Scientist: What surface does the binder cover on our target, a bacterial protein containing a peptidase M17 leucyl aminopeptidase N-terminal domain?

Target: MNVSTHELGLGGLDSLREVDALCLFVAEDDRPLPGIAGYVDWRLCGALSRVLQSGFFVGSRDDSLLLPSDGGFTVPRVFVLGLGRRGGMDAAALGEALASAGQVLARAKVDAVALEIPGQGALDDSARLSAFQERFLPAFKGKKVAVLADKEFARRLPSRKG

Starting binder, a 90-residue minibinder: MKERVEAFLKDFPDFADEGLVLISLLKKAPEYPKVQKLRQGTNSQARQYFGDSPEALDELYKVLEDQYDNNPSPKIESQAESLLKFIEAQ

A model of the two together, with the target as the first chain:
């Protein structure tokens, strides 16, 4: 597995190299958008927030949206996957969201993806990591995965030399 | 209202970071249309929490400016300078 770790923030977003797509996970009840979804939305001048406000996409489970970056940063595509409600999320729901994202990205022929592993605040870091390893990474076997994470979570990720 | 805004920024540190970068951009290059669009993006994100409240938005900017002035951050300035270069290149 080719997994790299990047700072969860504007610096990490701008450090991404050779990444085809960002994959964001959006819950119905997270407002304002937290984490990398918030940073990306801001760099797009609130474009995702305006879509959410319109009701076209609200983060419902299994819903998805594709946005172009439109020059807001170097990664050309932004995939947005709905998580449903963060309140009451369990490991099974997280796993289904991650598996669905992997399938969507694979069918779109994404070879290098960046993401923040979802579930922060709802599930502990061990459960988030396990779901990612079991339900997302198989779709990216032999491909590049850049994880945006805080330092505490990053220590749990397998380190690979670049 | 001030206390409510301060609690919000503490609860949403990613938003607070963006806000501080925006304050720096507004001081450096307010004339760039993209900087004004980023401000509108910040306002849109804030409305998701506070609703359509001019009072809350005004207080938000006062608190952000105070935090910017009183807590100098090389990281925030580096991020603002990098983003400004990106904006200028477009």
């Amino acid at each position: 597995m080719n997994v790299s770790t990047h700072e969860l923030g504007l610096g990490g977003l701008d450090s991404l190299r050779e990444v085809d797509a960002l994959c964001l996970f959006v819950a119905e009840d997270d407002r304002p958008l937290p984490g990398i979804a918030g940073y990306v939305d801001w760099r797009l001048c609130g474009a995702l927030s305006r879509v959410l406000q319109s009701g076209f996409f609200v983060g419902s489970r299994d819903d998805s949206l594709l946005l172009p970056s439109d020059g807001g940063f170097t990664v050309p595509r932004v995939f947005v996957l709905g998580l449903g409600r963060r309140g009451g999320m369990d490991a099974a729901a997280l796993g289904e969201a991650l598996a669905s994202a992997g399938q969507v990205l694979a069918r779109a022929k994404v070879d290098a993806v960046a993401l923040e592993i979802p579930g922060q605040g709802a599930l502990d870091d061990s459960a988030r990591l396990s779901a990612f390893q079991e339900r997302f990474l198989p779709a990216f076997k032999g491909k590049k995965v850049a994880v945006l994470a805080d330092k505490e979570f990053a220590r749990r990720l397998p380190s690979r030399k670049g | 209202m001030k206390e409510r805004v301060e609690a919000f920024l503490k609860d949403f540190p990613d938003f607070a970071d963006e806000g501080l970068v925006l304050i720096s951009l507004l001081k450096k290059a307010p004339e760039y249309p993209k900087v004004q669009k980023l401000r509108q993006g910040t306002n849109s994100q804030a409305r998701q929490y506070f609703g359509d409240s001019p009072e809350a938005l005004d207080e938000l900017y006062k608190v952000l400016e105070d935090q910017y002035d009183n807590n100098p951050s090389p990281k925030i300035e580096s991020q603002a300078e990098s983003l400004l270069k990106f904006i200028e290149a477009q």

Colleague: It covers the helical stretch bearing the target's Tyr39, Trp42 and Arg43, along with loops around Pro32 and Gly71 to Phe73. Every structure and outcome here is computed, and nothing is measured.

Scientist: The first trial is F86M. In the binder's fifth helix, Phe86 rests against the target's Gly71, Gly72 and Phe73. What happens?

Colleague: The variant is a far poorer predicted binder, with no reliable placement on the target. Glycines leave backbone exposed, and a flat ring may cover it better than flexible methionine.

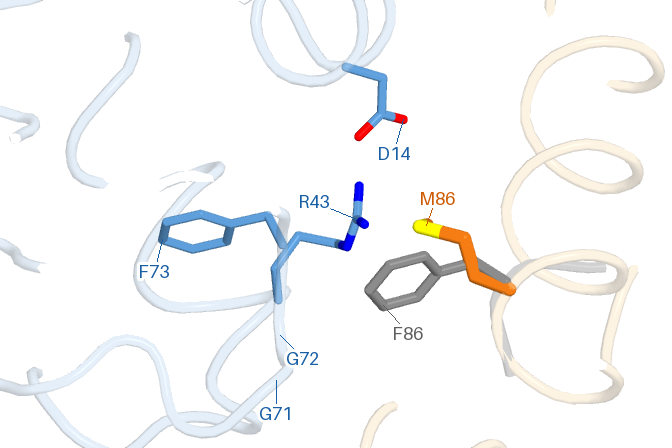
F86M overlaid on the earlier pose near target Arg43 and Gly71 to Phe73, with the old side chain gray, the new one orange and target residues blue. In every panel, a dashed line is a polar contact in that particular model; the text follows the consensus of the predictions, so the two can differ.

Scientist: What about D11N? Asp11, in the binder's first helix, has no lasting target contact.

Colleague: The calculation favors it, so it enters the working design. Asn11 makes no steady contact either. The swap removes a negative charge, but the contacts don't explain the gain.

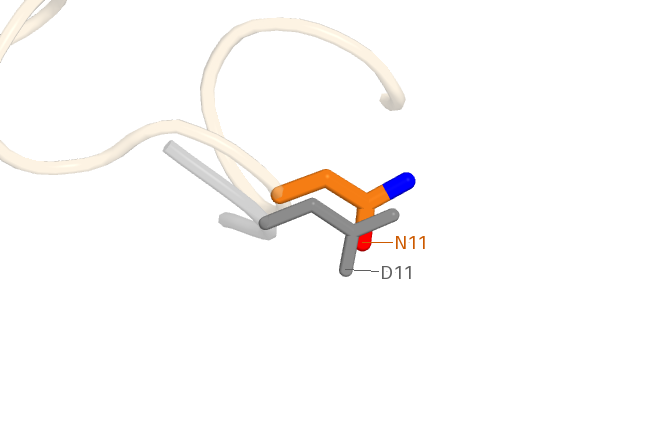
D11N, with no target residue close enough to draw.

Scientist: And F86L, where the ring currently meets the target's Gly72 and Phe73?

Colleague: That is strongly disfavored by the calculation. Leu86 only grazes target Arg43 and Gly72. Elsewhere, binder Gln79 reaches target Leu10, while binder Leu22 loses Trp42. Methionine and leucine are both hydrophobic, so the ring's shape probably matters.

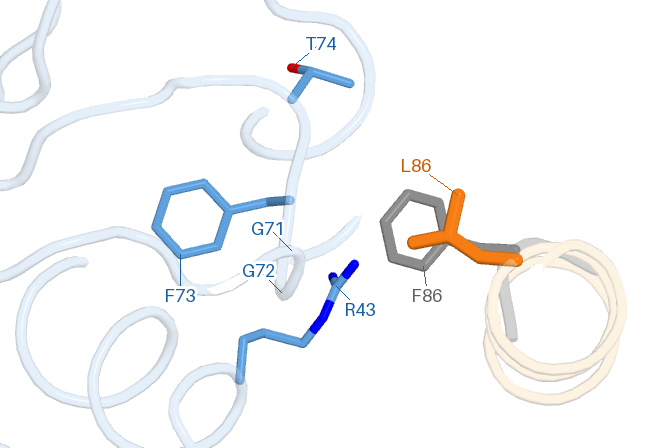
F86L beside target Arg43 and Gly71 to Thr74.

Scientist: G41V changes the binder's third helix, where Gly41 brushes the target's Trp42, Cys45 and Gly46. How does it fare?

Colleague: It is a poorer predicted binder. Val41 packs against those residues and some contacts form elsewhere, but binder Phe8 loses target Pro32, and binder Asp14 loses its hydrogen bonds to Gly35 and Tyr39. Added bulk may nudge the binder out of position.

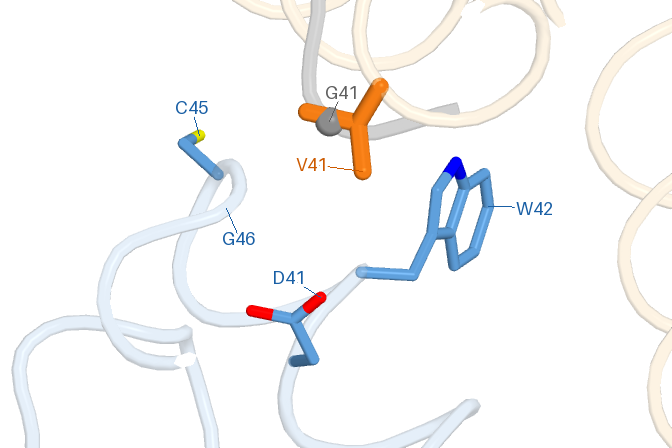
G41V near target Trp42, Cys45 and Gly46.

Scientist: Along that helix, Gln48 touches the target's Arg31 and hydrogen-bonds to Ser49. What does Q48L do?

Colleague: It gives a better predicted binder and is carried forward. Leu48 gives up the hydrogen bond but nestles among target Arg31, Pro32, Ser49, Leu52 and Gln53. Covering their nonpolar portions probably outweighs that loss.

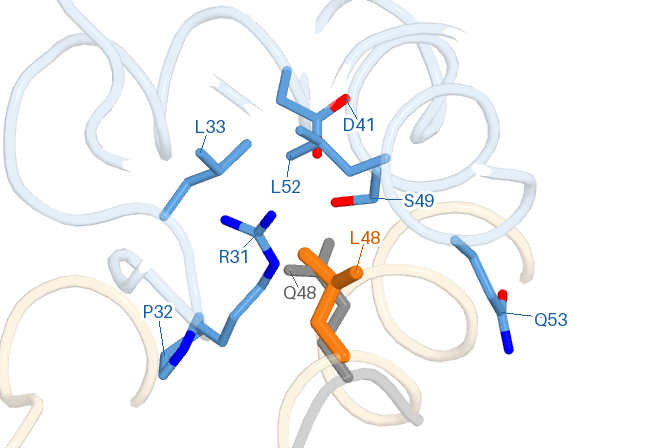
Q48L among target Arg31, Pro32, Ser49, Leu52 and Gln53.

Scientist: Then L48A, shortening the leucine in that same patch?

Colleague: The calculation heavily disfavors it. Ala48 scarcely reaches target Arg31 and Gln53. Taken with glutamine, this suggests the patch needs a side chain that fills it, preferably a hydrophobic one.

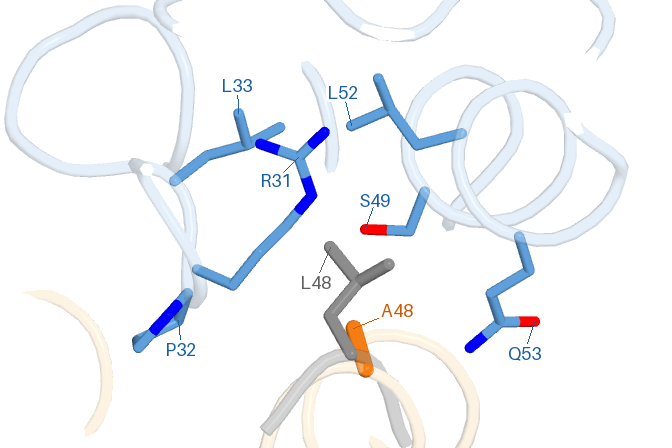
L48A facing target Arg31, Pro32, Leu52 and Gln53.

Scientist: Also in the third helix, Leu38 lies against the target's Trp42 and hydrogen-bonds to it through its own backbone. What about L38I?

Colleague: The result is a poorer predicted binder. Ile38 retains the packing but loses the hydrogen bond. Isoleucine branches closer to the backbone, which may disturb the geometry that bond needs.

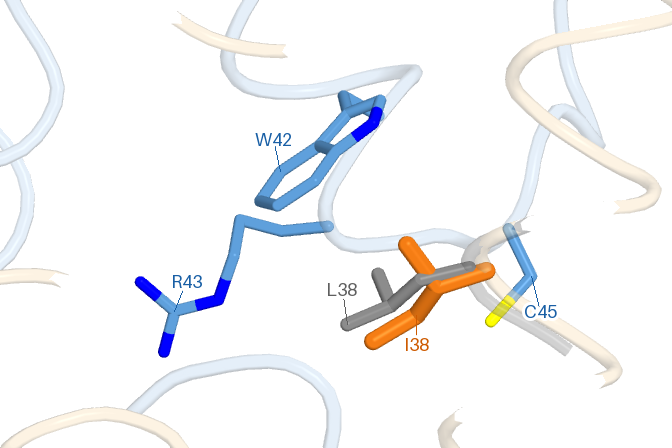
L38I beside target Trp42, Arg43 and Cys45.

Scientist: F12A replaces a binder loop residue whose ring sits on the target's Pro32. What follows?

Colleague: It is disfavored by the calculation. Ala12 hardly meets the proline, and binder Leu48 and Tyr49 lose contact with it too. Aromatic rings stack well on proline, and this one seems to hold its neighbors in place.

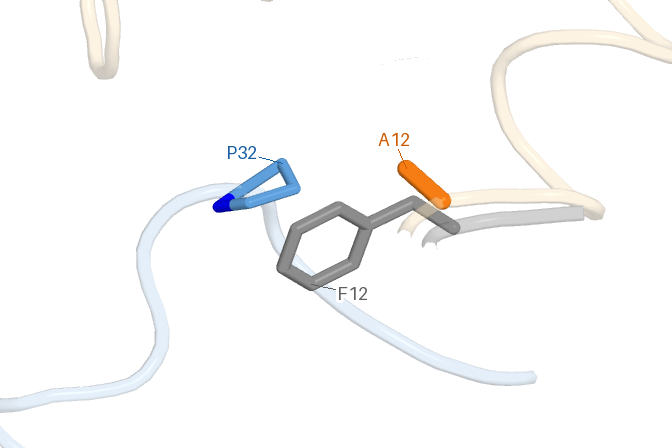
F12A opposite target Pro32.

Scientist: This trial pairs E18T with Y32R. Glu18, in the binder's second helix, contacts the target's Tyr39 and Trp42 and hydrogen-bonds to the Tyr39 backbone. Binder Tyr32, in a loop, has no steady target contact.

Colleague: Together they make a better predicted binder, and both join the working design. Thr18 keeps the packing without the hydrogen bond, while Arg32 has no persistent partner. Binder Asp17 now touches and hydrogen-bonds to target Tyr39, and Leu38 contacts Cys45. A shorter, uncharged residue may suit the aromatic surface, but neither swap can be credited alone.

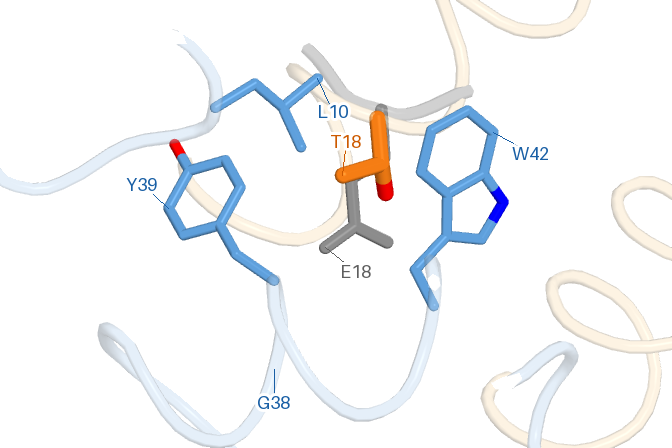
E18T near target Leu10, Gly38, Tyr39 and Trp42.

Scientist: What does D17A do, given that Asp17 packs and hydrogen-bonds with the target's Tyr39?

Colleague: The calculation has no real preference, so Asp17 stays. Ala17 still touches the tyrosine, suggesting that the hydrogen bond contributes little overall.

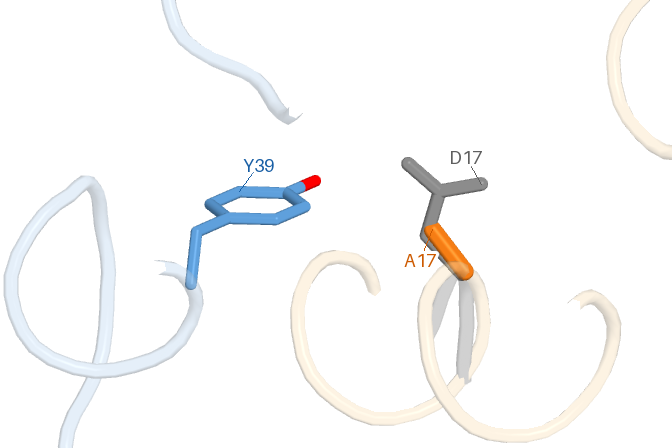
D17A beside target Tyr39.

Scientist: How about S44A with Q79R? Ser44, in the binder's third helix, skims the target's Gly46, Ser49 and Arg50. Gln79, in the fifth, skims Leu10 and Gly11.

Colleague: The variant is about as good a predicted binder, and neither swap is kept. Ala44 makes the same light contacts. Arg79 forms a salt bridge with target Glu7 and rests on Gly11. Exposure to water may limit that bridge's value, though the swaps' separate effects are unknown.

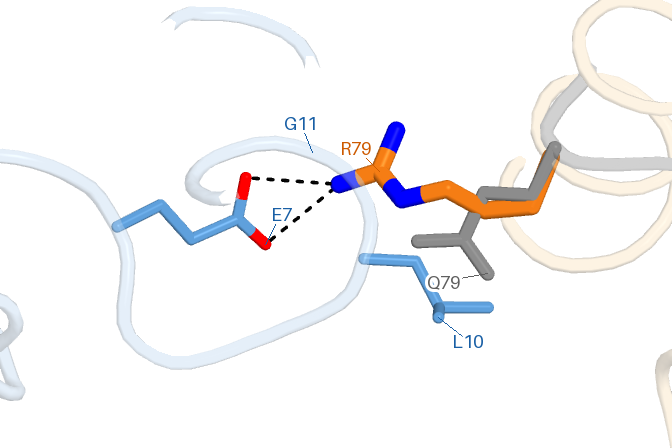
Q79R near target Glu7, Leu10 and Gly11.

Scientist: In the binder's third helix, Gln45 leans on the target's Trp42 and hydrogen-bonds to Asp41 and the Gly38 backbone. What happens with Q45R?

Colleague: It is neither favored nor disfavored, so Gln45 remains. Arg45 keeps the Gly38 bond and Trp42 contact but merely packs against Asp41. Binder Phe12 and Asp14 pick up target Pro34, while Asp14 loses its bond to Tyr39. These changes may cancel.

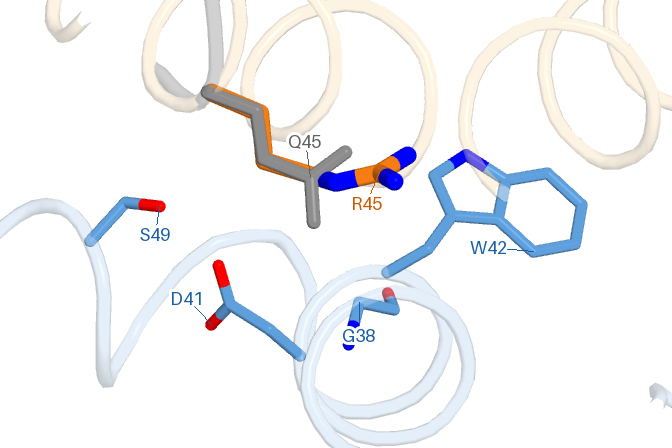
Q45R among target Gly38, Asp41, Trp42 and Ser49.

Scientist: Leu25, in the binder's second helix, sits against the target's Trp42 in the working design. What about L25Q?

Colleague: That makes a much poorer predicted binder. Gln25 has no stable target contact, and the binder shifts. Its Phe15 meets Trp42 and its Ser44 hydrogen-bonds to Gly46 and Ser49, but its Asp14 loses Gly35 and Tyr39. A polar amide probably cannot replace leucine's hydrophobic packing.

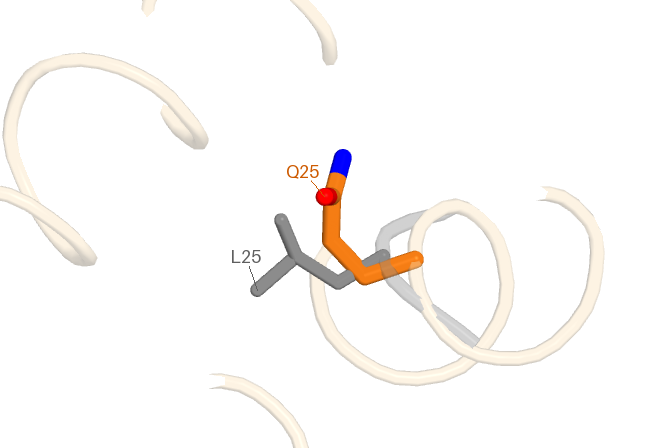
L25Q with the old binder overlaid on the new pose and no target residue close enough to draw.

Scientist: And T18V, where the threonine contacts the target's Tyr39 and Trp42?

Colleague: The calculation rates them about equally, and Thr18 stays. Val18 keeps those contacts and adds target Leu10. The side chains have similar shapes, so the hydroxyl appears dispensable.

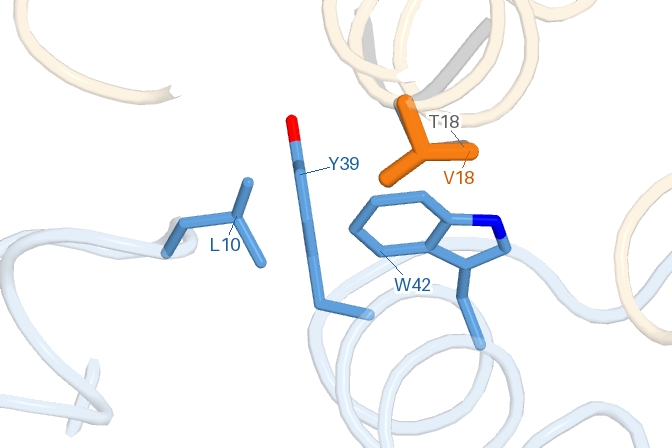
T18V beside target Leu10, Tyr39 and Trp42.

Scientist: What does L25K do to the leucine's packing against target Trp42?

Colleague: This swap is strongly disfavored, and no dependable binding arrangement emerges. As with glutamine, a polar tip may be costly here, whether against the tryptophan or within the binder's own fold.

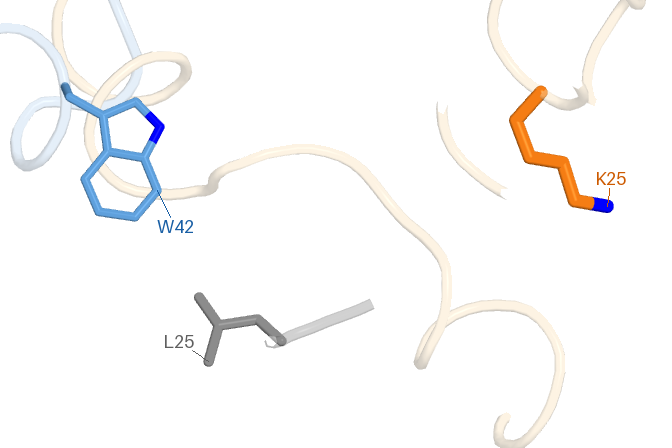
L25K overlaid on the earlier pose beside target Trp42.

Scientist: Which design comes out best overall?

Colleague: The one carrying D11N, E18T, Y32R and Q48L. It is a far better predicted binder than the start, and its interface is modelled with confidence.

Final binder: MKERVEAFLKNFPDFADTGLVLISLLKKAPERPKVQKLRQGTNSQARLYFGDSPEALDELYKVLEDQYDNNPSPKIESQAESLLKFIEAQ

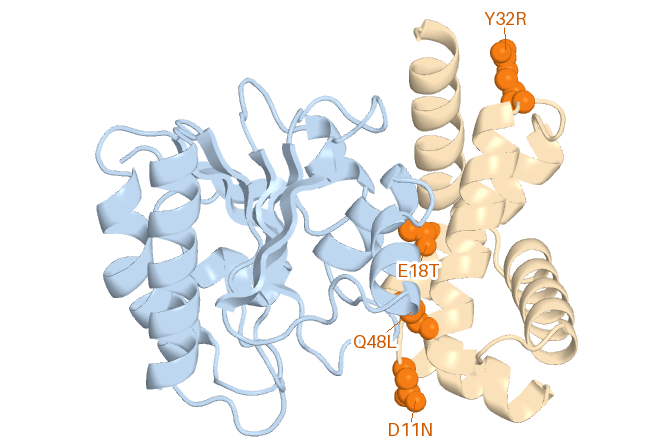
The final complex, with the target pale blue, the binder pale orange and side chains that differ from the start as orange spheres.

Scientist: So what does this target want from a binder?

Colleague: The predictions favor well-fitted hydrophobic packing. On the binder, that means Leu25 and Leu38 against target Trp42, Leu48 filling the patch around Pro32 and Leu52, Phe12 on Pro32, and Phe86 on the glycine loop. Threonine and valine serve equally at 18, while Asp17's hydrogen bond and an extra salt bridge from 79 bring no evident advantage. The predictions argue against polar side chains at 25, alanine at 12 or 48, isoleucine at 38, added bulk at 41, and trading the ring at 86 for an aliphatic chain.